Mutating a minibinder against a DUF1492 domain-containing protein

The target is a DUF1492 domain-containing protein from Bacillota, or possibly one domain of it.

Target sequence: MSPKAFLNRAFYINQRINSKVEQIASLNALANKVTTTYSQAPASGSHNNHKMEDIIIKIVAMEEDINSDIDELLDIKAEIIGAINAVENEEHRTILEKRYLSLESWEDIAADMNYGVRNVFILHGKALKSFVKAMESLQ

Starting sequence of the 66-residue binder: MNERLKELLIQMFDLAEYFLDILKEEIEEKKEKGGDEDDPEIKRLERAAAKVEKYLEEHPELRERR

Structure prediction before any mutation:
């Protein structure tokens, strides 16, 4: 996988994790409603226990997917850390760490580094070149 | 976000424990009323309970964080 493809993969996986967390939040809210309904009307409980079972199955499956995504993200981050540590320029290392390890927005990076966003984009372009060189050296 | 996921997982763990208790009570009630092991509803409830028990057993860290 190319160095640029690794960096893009990290962002994609992180977005996918966030989406699944919000889906779990929706399923938890549904589980609370189903549990409340069941406890108030046990005579119709057969219908409600099917709903709770379905919710638990979905949450279990989604947690497994999140754990798999986290493992993949950690593997990608471990490769990125190795290449970043080989980058000589300190500002290049800093922007790469903030963007690709901490997954900060461009606005947060600019604030943290006390730069304008345009200067952050320029520095990032230079940092990517250093990263590619460092990745090639680690072979 | 790690804290949000952790809170959601703990919350679901607590709901799953409560739901397992409900399933176990319903199974015992049906057996006391003359249901047998071949009753399709008892089999379905036991399958659901087994899945919930497996989930609880696989996540002991959530039990200890409460």
């Amino acid at each position: 996988m190319s160095p640029k493809a690794f960096l893009n993969r990290a962002f994609y996986i992180n977005q996918r994790i966030n989406s699944k967390v919000e889906q779990i939040a929706s399923l938890n809210a549904l589980a609370n409603k189903v549990t409340t309904t069941y406890s108030q009307a046990p005579a119709s409980g057969s219908h409600n226990n099917h709903k709770m079972e379905d919710i638990i199955i979905k949450i279990v499956a989604m947690e497994e997917d999140i754990n798999s995504d986290i493992d993949e993200l950690l593997d990608i981050k471990a490769e990125i850390i190795g290449a970043i540590n080989a980058v000589e320029n300190e500002e290049h290392r800093t922007i790469l760490e903030k963007r690709y390890l901490s997954l900060e927005s461009w606005e947060d990076i600019a604030a943290d580094m006390n730069y304008g966003v345009r200067n952050v984009f320029i520095l990032h372009g230079k940092a990517l070149k250093s990263f590619v060189k460092a990745m090639e050296s680690l072979q | 976000m790690n804290e949000r996921l952790k809170e959601l997982l703990i919350q679901m763990f607590d709901l799953a424990e409560y739901f397992l208790d409900i399933l176990k009570e319903e199974i015992e009630e049906k057996k006391e009323k003359g249901g047998d092991e071949d009753d399709p509803e008892i089999k379905r409830l036991e399958r659901a309970a087994a899945k919930v028990e497996k989930y609880l057993e696989e996540h002991p860290e959530l039990r200890e964080r409460r």

Every structure and effect described here is computed, and none has been confirmed by experiment.

Under M12L, the predicted affinity of the binder moves downward. In the starting design, M12 lies on the binder's first helix and packs against target I56 and I59. With leucine there, the binder can no longer be placed on the target with confidence. Leucine is just as hydrophobic but is shorter and branched, so the site may demand a particular reach or shape. The starting sequence remains the working design, against which each mutant is judged.

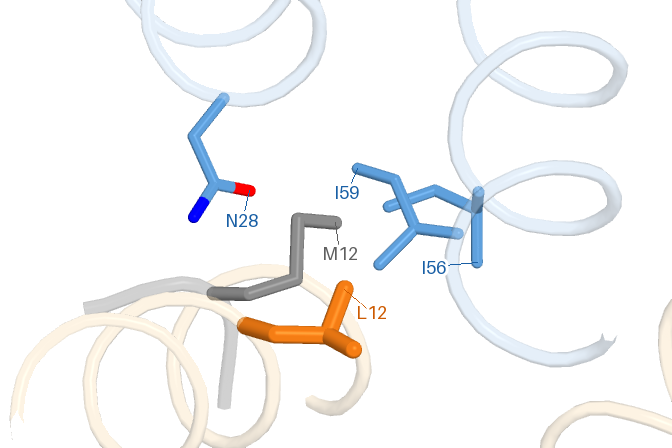
M12L near target N28, I56 and I59, with the old side chain in gray, the new one in orange and target residues in blue. Only one of the repeated predictions is pictured each time, with dashes for its possible hydrogen bonds; a bond that most other predictions lack is treated as absent in the text.

For M1R, the predicted outcome is essentially no change in affinity. At the binder's N-terminus, methionine rests on target V21, whereas arginine forms a hydrogen bond with target N14. Elsewhere, binder R44 loses its hydrogen bond to target H50. These exchanges appear to balance, and the mutation is not kept.

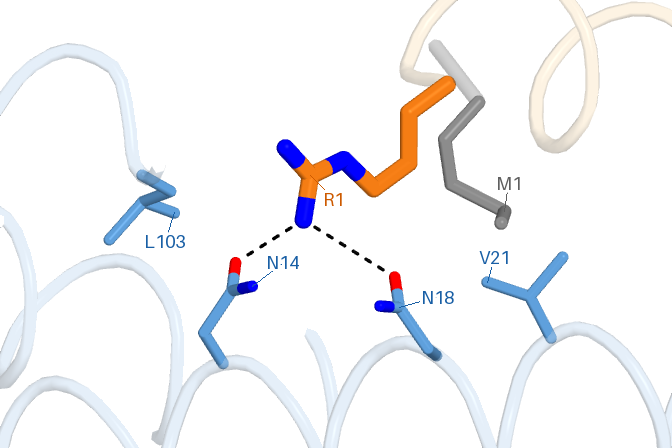
M1R beside target N14, N18 and V21.

Y55K is predicted to weaken affinity for the target. Y55, on the binder's second helix, lays its ring against target V60, and the lysine mutant has no reliable pose. A flexible, charged chain is probably a poor substitute for tyrosine over this nonpolar spot. Y55 stays.

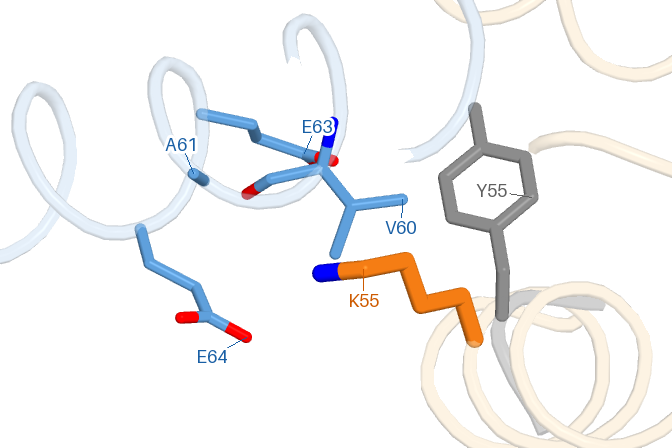
Y55K laid onto the earlier design's pose, near target V60, A61, E63 and E64.

With L9F, predicted affinity falls. L9 in the first helix packs against target E63, and with phenylalanine the binding mode becomes uncertain. The larger, rigid ring may not fit where leucine does, although no dependable structure is available to show a clash. L9 is retained.

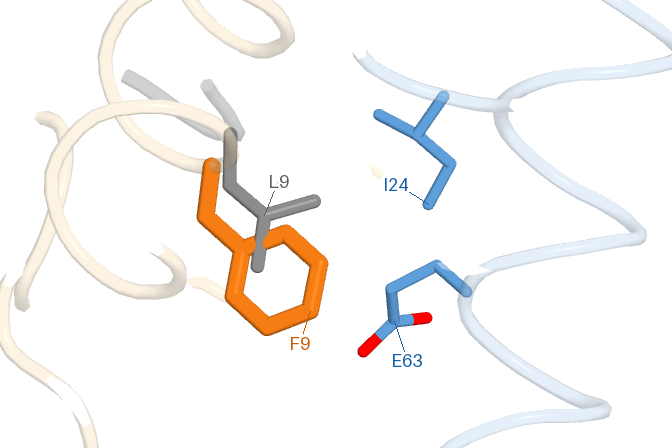
L9F with target I24 and E63.

For L15I, the prediction is a large gain of affinity. Both side chains pack from the first helix against target A31 and N32. Nearby, binder F19 gains contact with target T35, while binder H59 loses its hydrogen bond to target E63. Isoleucine branches closer to the backbone than leucine and may seat the helix more snugly against the small alanine, but the contacts alone do not explain so large an effect. This mutant becomes the working design.

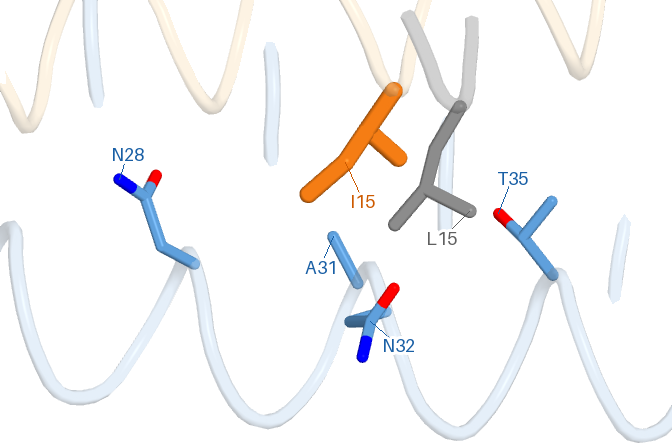
L15I with target N28, A31, N32 and T35.

M12H is predicted to weaken affinity sharply. In the working design, M12 touches target A31, I59, V60 and E63, a mostly nonpolar group. Histidine leaves the binder without a trustworthy pose. Its ring nitrogens need hydrogen-bonding partners when buried, and this patch probably offers too few. The mutation is discarded.

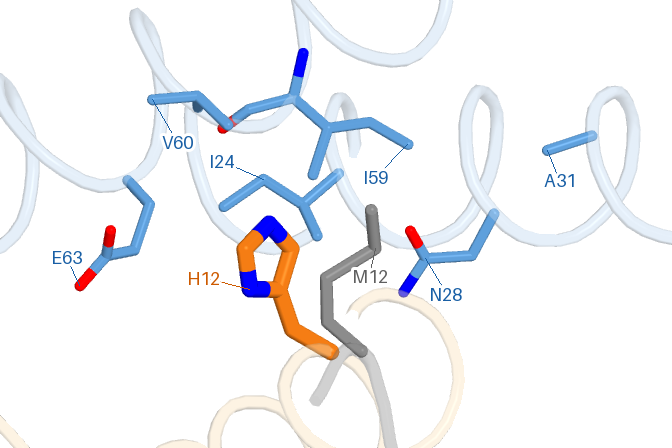
M12H among target I24, N28, A31, I59, V60 and E63.

Under R4D, predicted affinity moves downward. R4, near the start of the first helix, packs on target V21 and forms a salt bridge with target E22. Aspartate makes no lasting contact with the target. Binder V52 gains packing on target I56 and binder H59 recovers its bond to target E63, but these do not compensate. A plausible reading is that aspartate is too short to reach V21 and also gives up the ion pair. R4 stays.

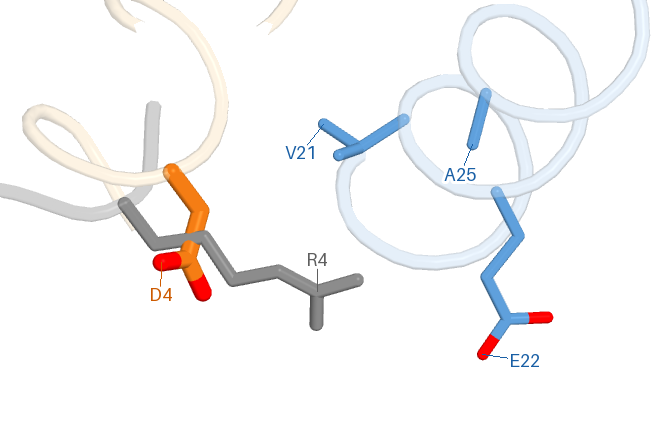
R4D near target V21, E22 and A25.

For M12F+I22L, the predicted outcome is a gain of affinity. F12 keeps the methionine's contacts with target A31, I59, V60 and E63 and adds target N28. Farther along the first helix, L22 packs on target Y38 and S39 just as isoleucine does, and binder A48 gains contact with target E53. A broad nonpolar ring may fill the space at position 12 more fully, but this mutant cannot divide the credit between its two mutations. Both enter the working design.

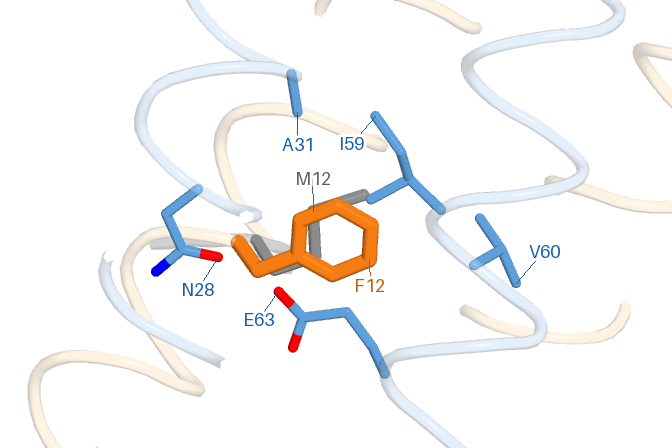
M12F with target N28, A31, I59, V60 and E63.

V52W+Y55Q is predicted to weaken affinity greatly. Both positions lie on the second helix, where V52 only grazes target I57 and Y55 packs on target V60 and E64. The double mutant cannot be positioned with confidence. Tryptophan may crowd the interface, glutamine may cover V60 poorly, or both may contribute. Neither mutation is kept.

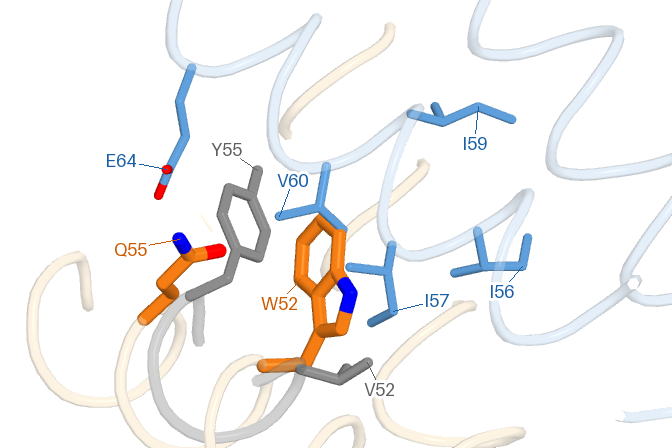
V52W+Y55Q laid onto the earlier design's pose, near target I56, I57, I59, V60 and E64.

Under R65L, predicted affinity hardly moves. Position 65 lies in the binder's C-terminal tail, and neither side chain makes steady contact with the target. The packing of binder A48 on target E53 disappears without evident cost. The working design is unchanged.

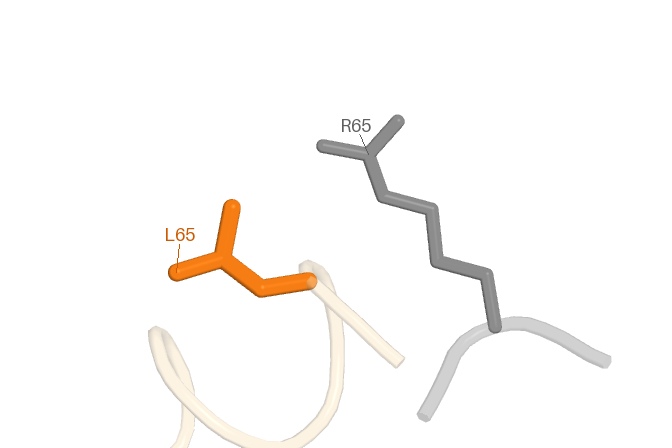
R65L, with the old binder laid onto the new pose and no target residue close enough to be drawn.

For F19Y, the prediction is a gain of affinity. F19, in the first helix, packs on target T35, Y38, E53 and I56. Tyrosine keeps T35 and Y38 but trades the other two for target M52, and the binder's pose shifts. Binder L5 moves from target I70 to I66, binder L8 gains target V21, and binder L9 gains target E63, while binder Q11 and F12 lose their packing on target N28. The added hydroxyl shows no hydrogen bond to the target here, so the benefit may come from reseating the whole helix. Y19 joins the working design.

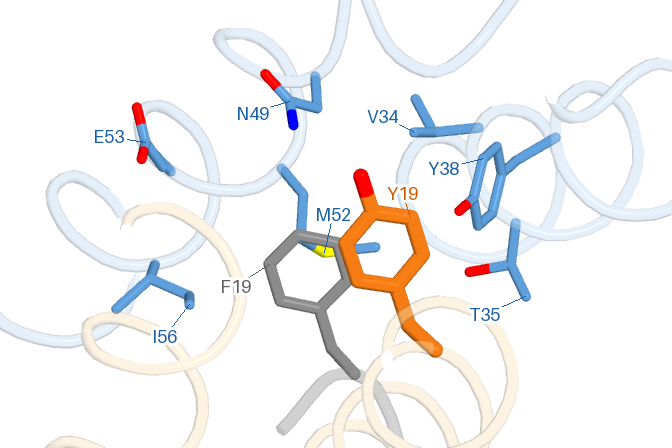
F19Y with target T35, Y38, M52, E53 and I56.

A48Q is predicted to leave affinity about as it is. A48, on the second helix, touches target N49, whereas glutamine finds no stable partner. The alanine contact seems to contribute little, and the mutation is not adopted.

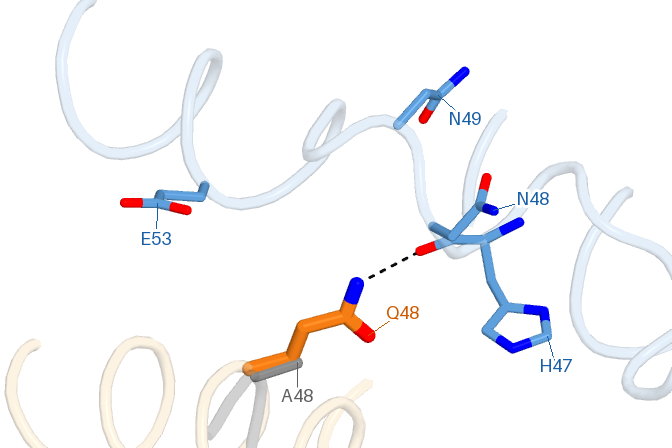
A48Q near target H47, N48, N49 and E53.

Under N2H+A48Q, predicted affinity stays roughly level. N2, at the start of the first helix, brushes target I70, and histidine makes no steady contact. This time Q48 replaces the alanine's packing on target N49 with a hydrogen bond to the backbone of target H47, and binder R44 both packs on and hydrogen-bonds to target N48. Polar contacts at the edge of an interface compete with water, which may be why these bring no net benefit. Neither mutation is carried forward.

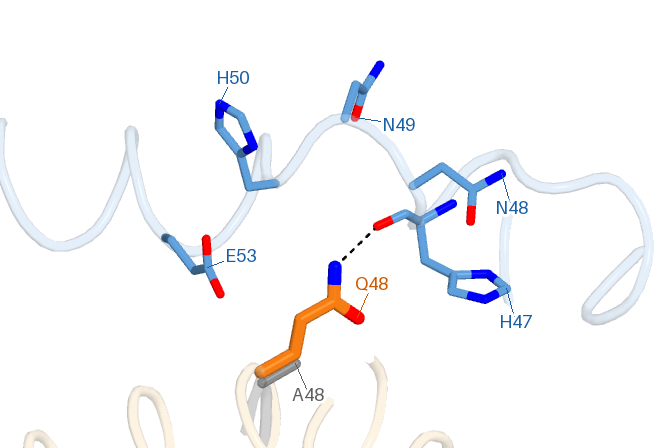
A48Q near target H47, N48, N49, H50 and E53.

For N2H+Y55F, the predicted outcome is a large loss of affinity. H2 packs on target I70, which asparagine only skims, and F55 packs on target I56 and V60 as tyrosine does. Binder Y19 gains a hydrogen bond to the backbone of target N49, while binder E26 loses its bond to target Y38. Because N2H is tolerated alongside A48Q, suspicion falls on Y55F, though it is not tested alone. The tyrosine hydroxyl may matter, but the contacts do not show how. Both mutations are dropped.

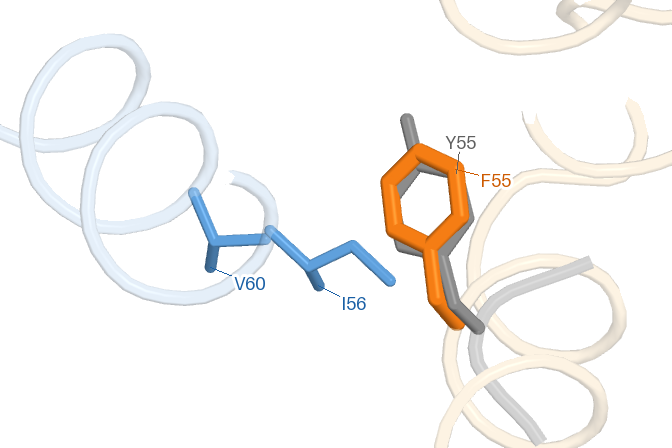
Y55F against target I56 and V60.

F12M is predicted to weaken affinity for the target. In the working design's shifted pose, F12 packs on target A31, M52, I55, I56 and I59. Methionine keeps A31 and I59 but exchanges the rest for target V60 and E63. This reversion isolates position 12 and shows that phenylalanine is favored in the present background, probably because its ring fills the hydrophobic patch better. F12 stays.

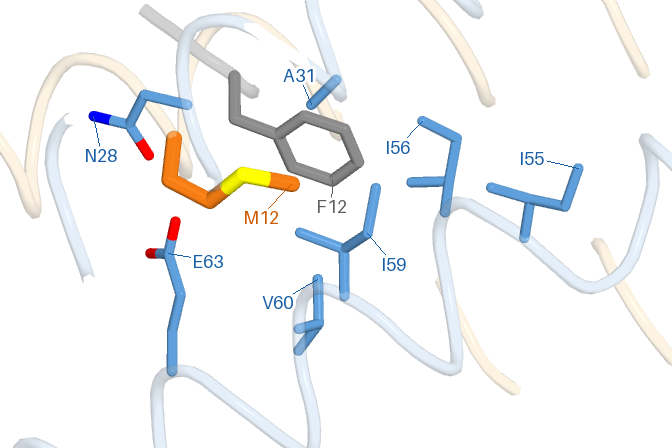
F12M with target A31, I55, I56, I59, V60 and E63.

Under R4E+K51I, predicted affinity is about the same. In the current pose R4 packs on target V21 with no salt bridge to E22, and glutamate preserves that packing. On the second helix, I51 keeps the lysine's packing on target E53 but loses its salt bridge, and binder M1 loses contact with target V21. Unless the two mutations offset each other, neither positive charge is essential. The contrast with R4D suggests that reaching V21 matters more than charge, although the backgrounds differ. The working design is unchanged.

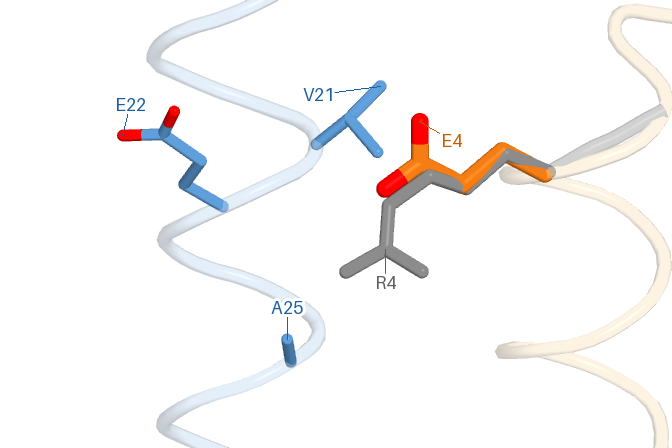
R4E near target V21, E22 and A25.

The best design is therefore the starting binder with M12F+L15I+F19Y+I22L. Its modelled interface is confident, and its predicted affinity is far higher than that of the start.

Final sequence: MNERLKELLIQFFDIAEYYLDLLKEEIEEKKEKGGDEDDPEIKRLERAAAKVEKYLEEHPELRERR

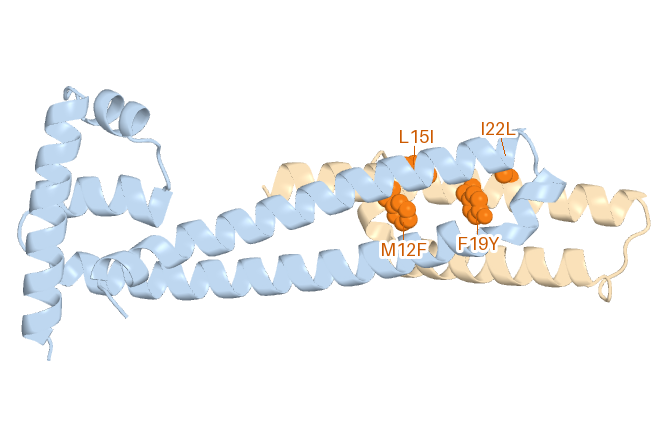
The final complex, with the target in pale blue, the binder in pale orange and the side chains that differ from the start as orange spheres.

The predictions favor a binder whose first helix lays a closely fitted, largely hydrophobic face along the target's helices. At its center, binder position 12 does best with phenylalanine against target A31, M52, I55, I56 and I59, position 15 with isoleucine against target A31 and N32, and position 19 with tyrosine against target T35, Y38 and M52. Toward one end, binder leucines 5, 8 and 9 cover target V21, I24, A25, E63 and I66, and position 4 seems to need a side chain long enough to reach target V21. Toward the other, binder L22, L23 and E26 gather around target Y38, with E26 supplying a hydrogen bond. On the second helix, the predictions favor keeping Y55 over target I56 and V60, since every mutant that replaces it fares worse.

The changes to avoid are leucine, histidine or a return to methionine at binder position 12, phenylalanine at 9, aspartate at 4, and the pairing of tryptophan at 52 with glutamine at 55. Binder positions 1, 48 and 65 tolerate the substitutions tried, and extra hydrogen bonds at the rim bring no predicted advantage. The computed gains come with changes in side-chain shape and packing along the first helix.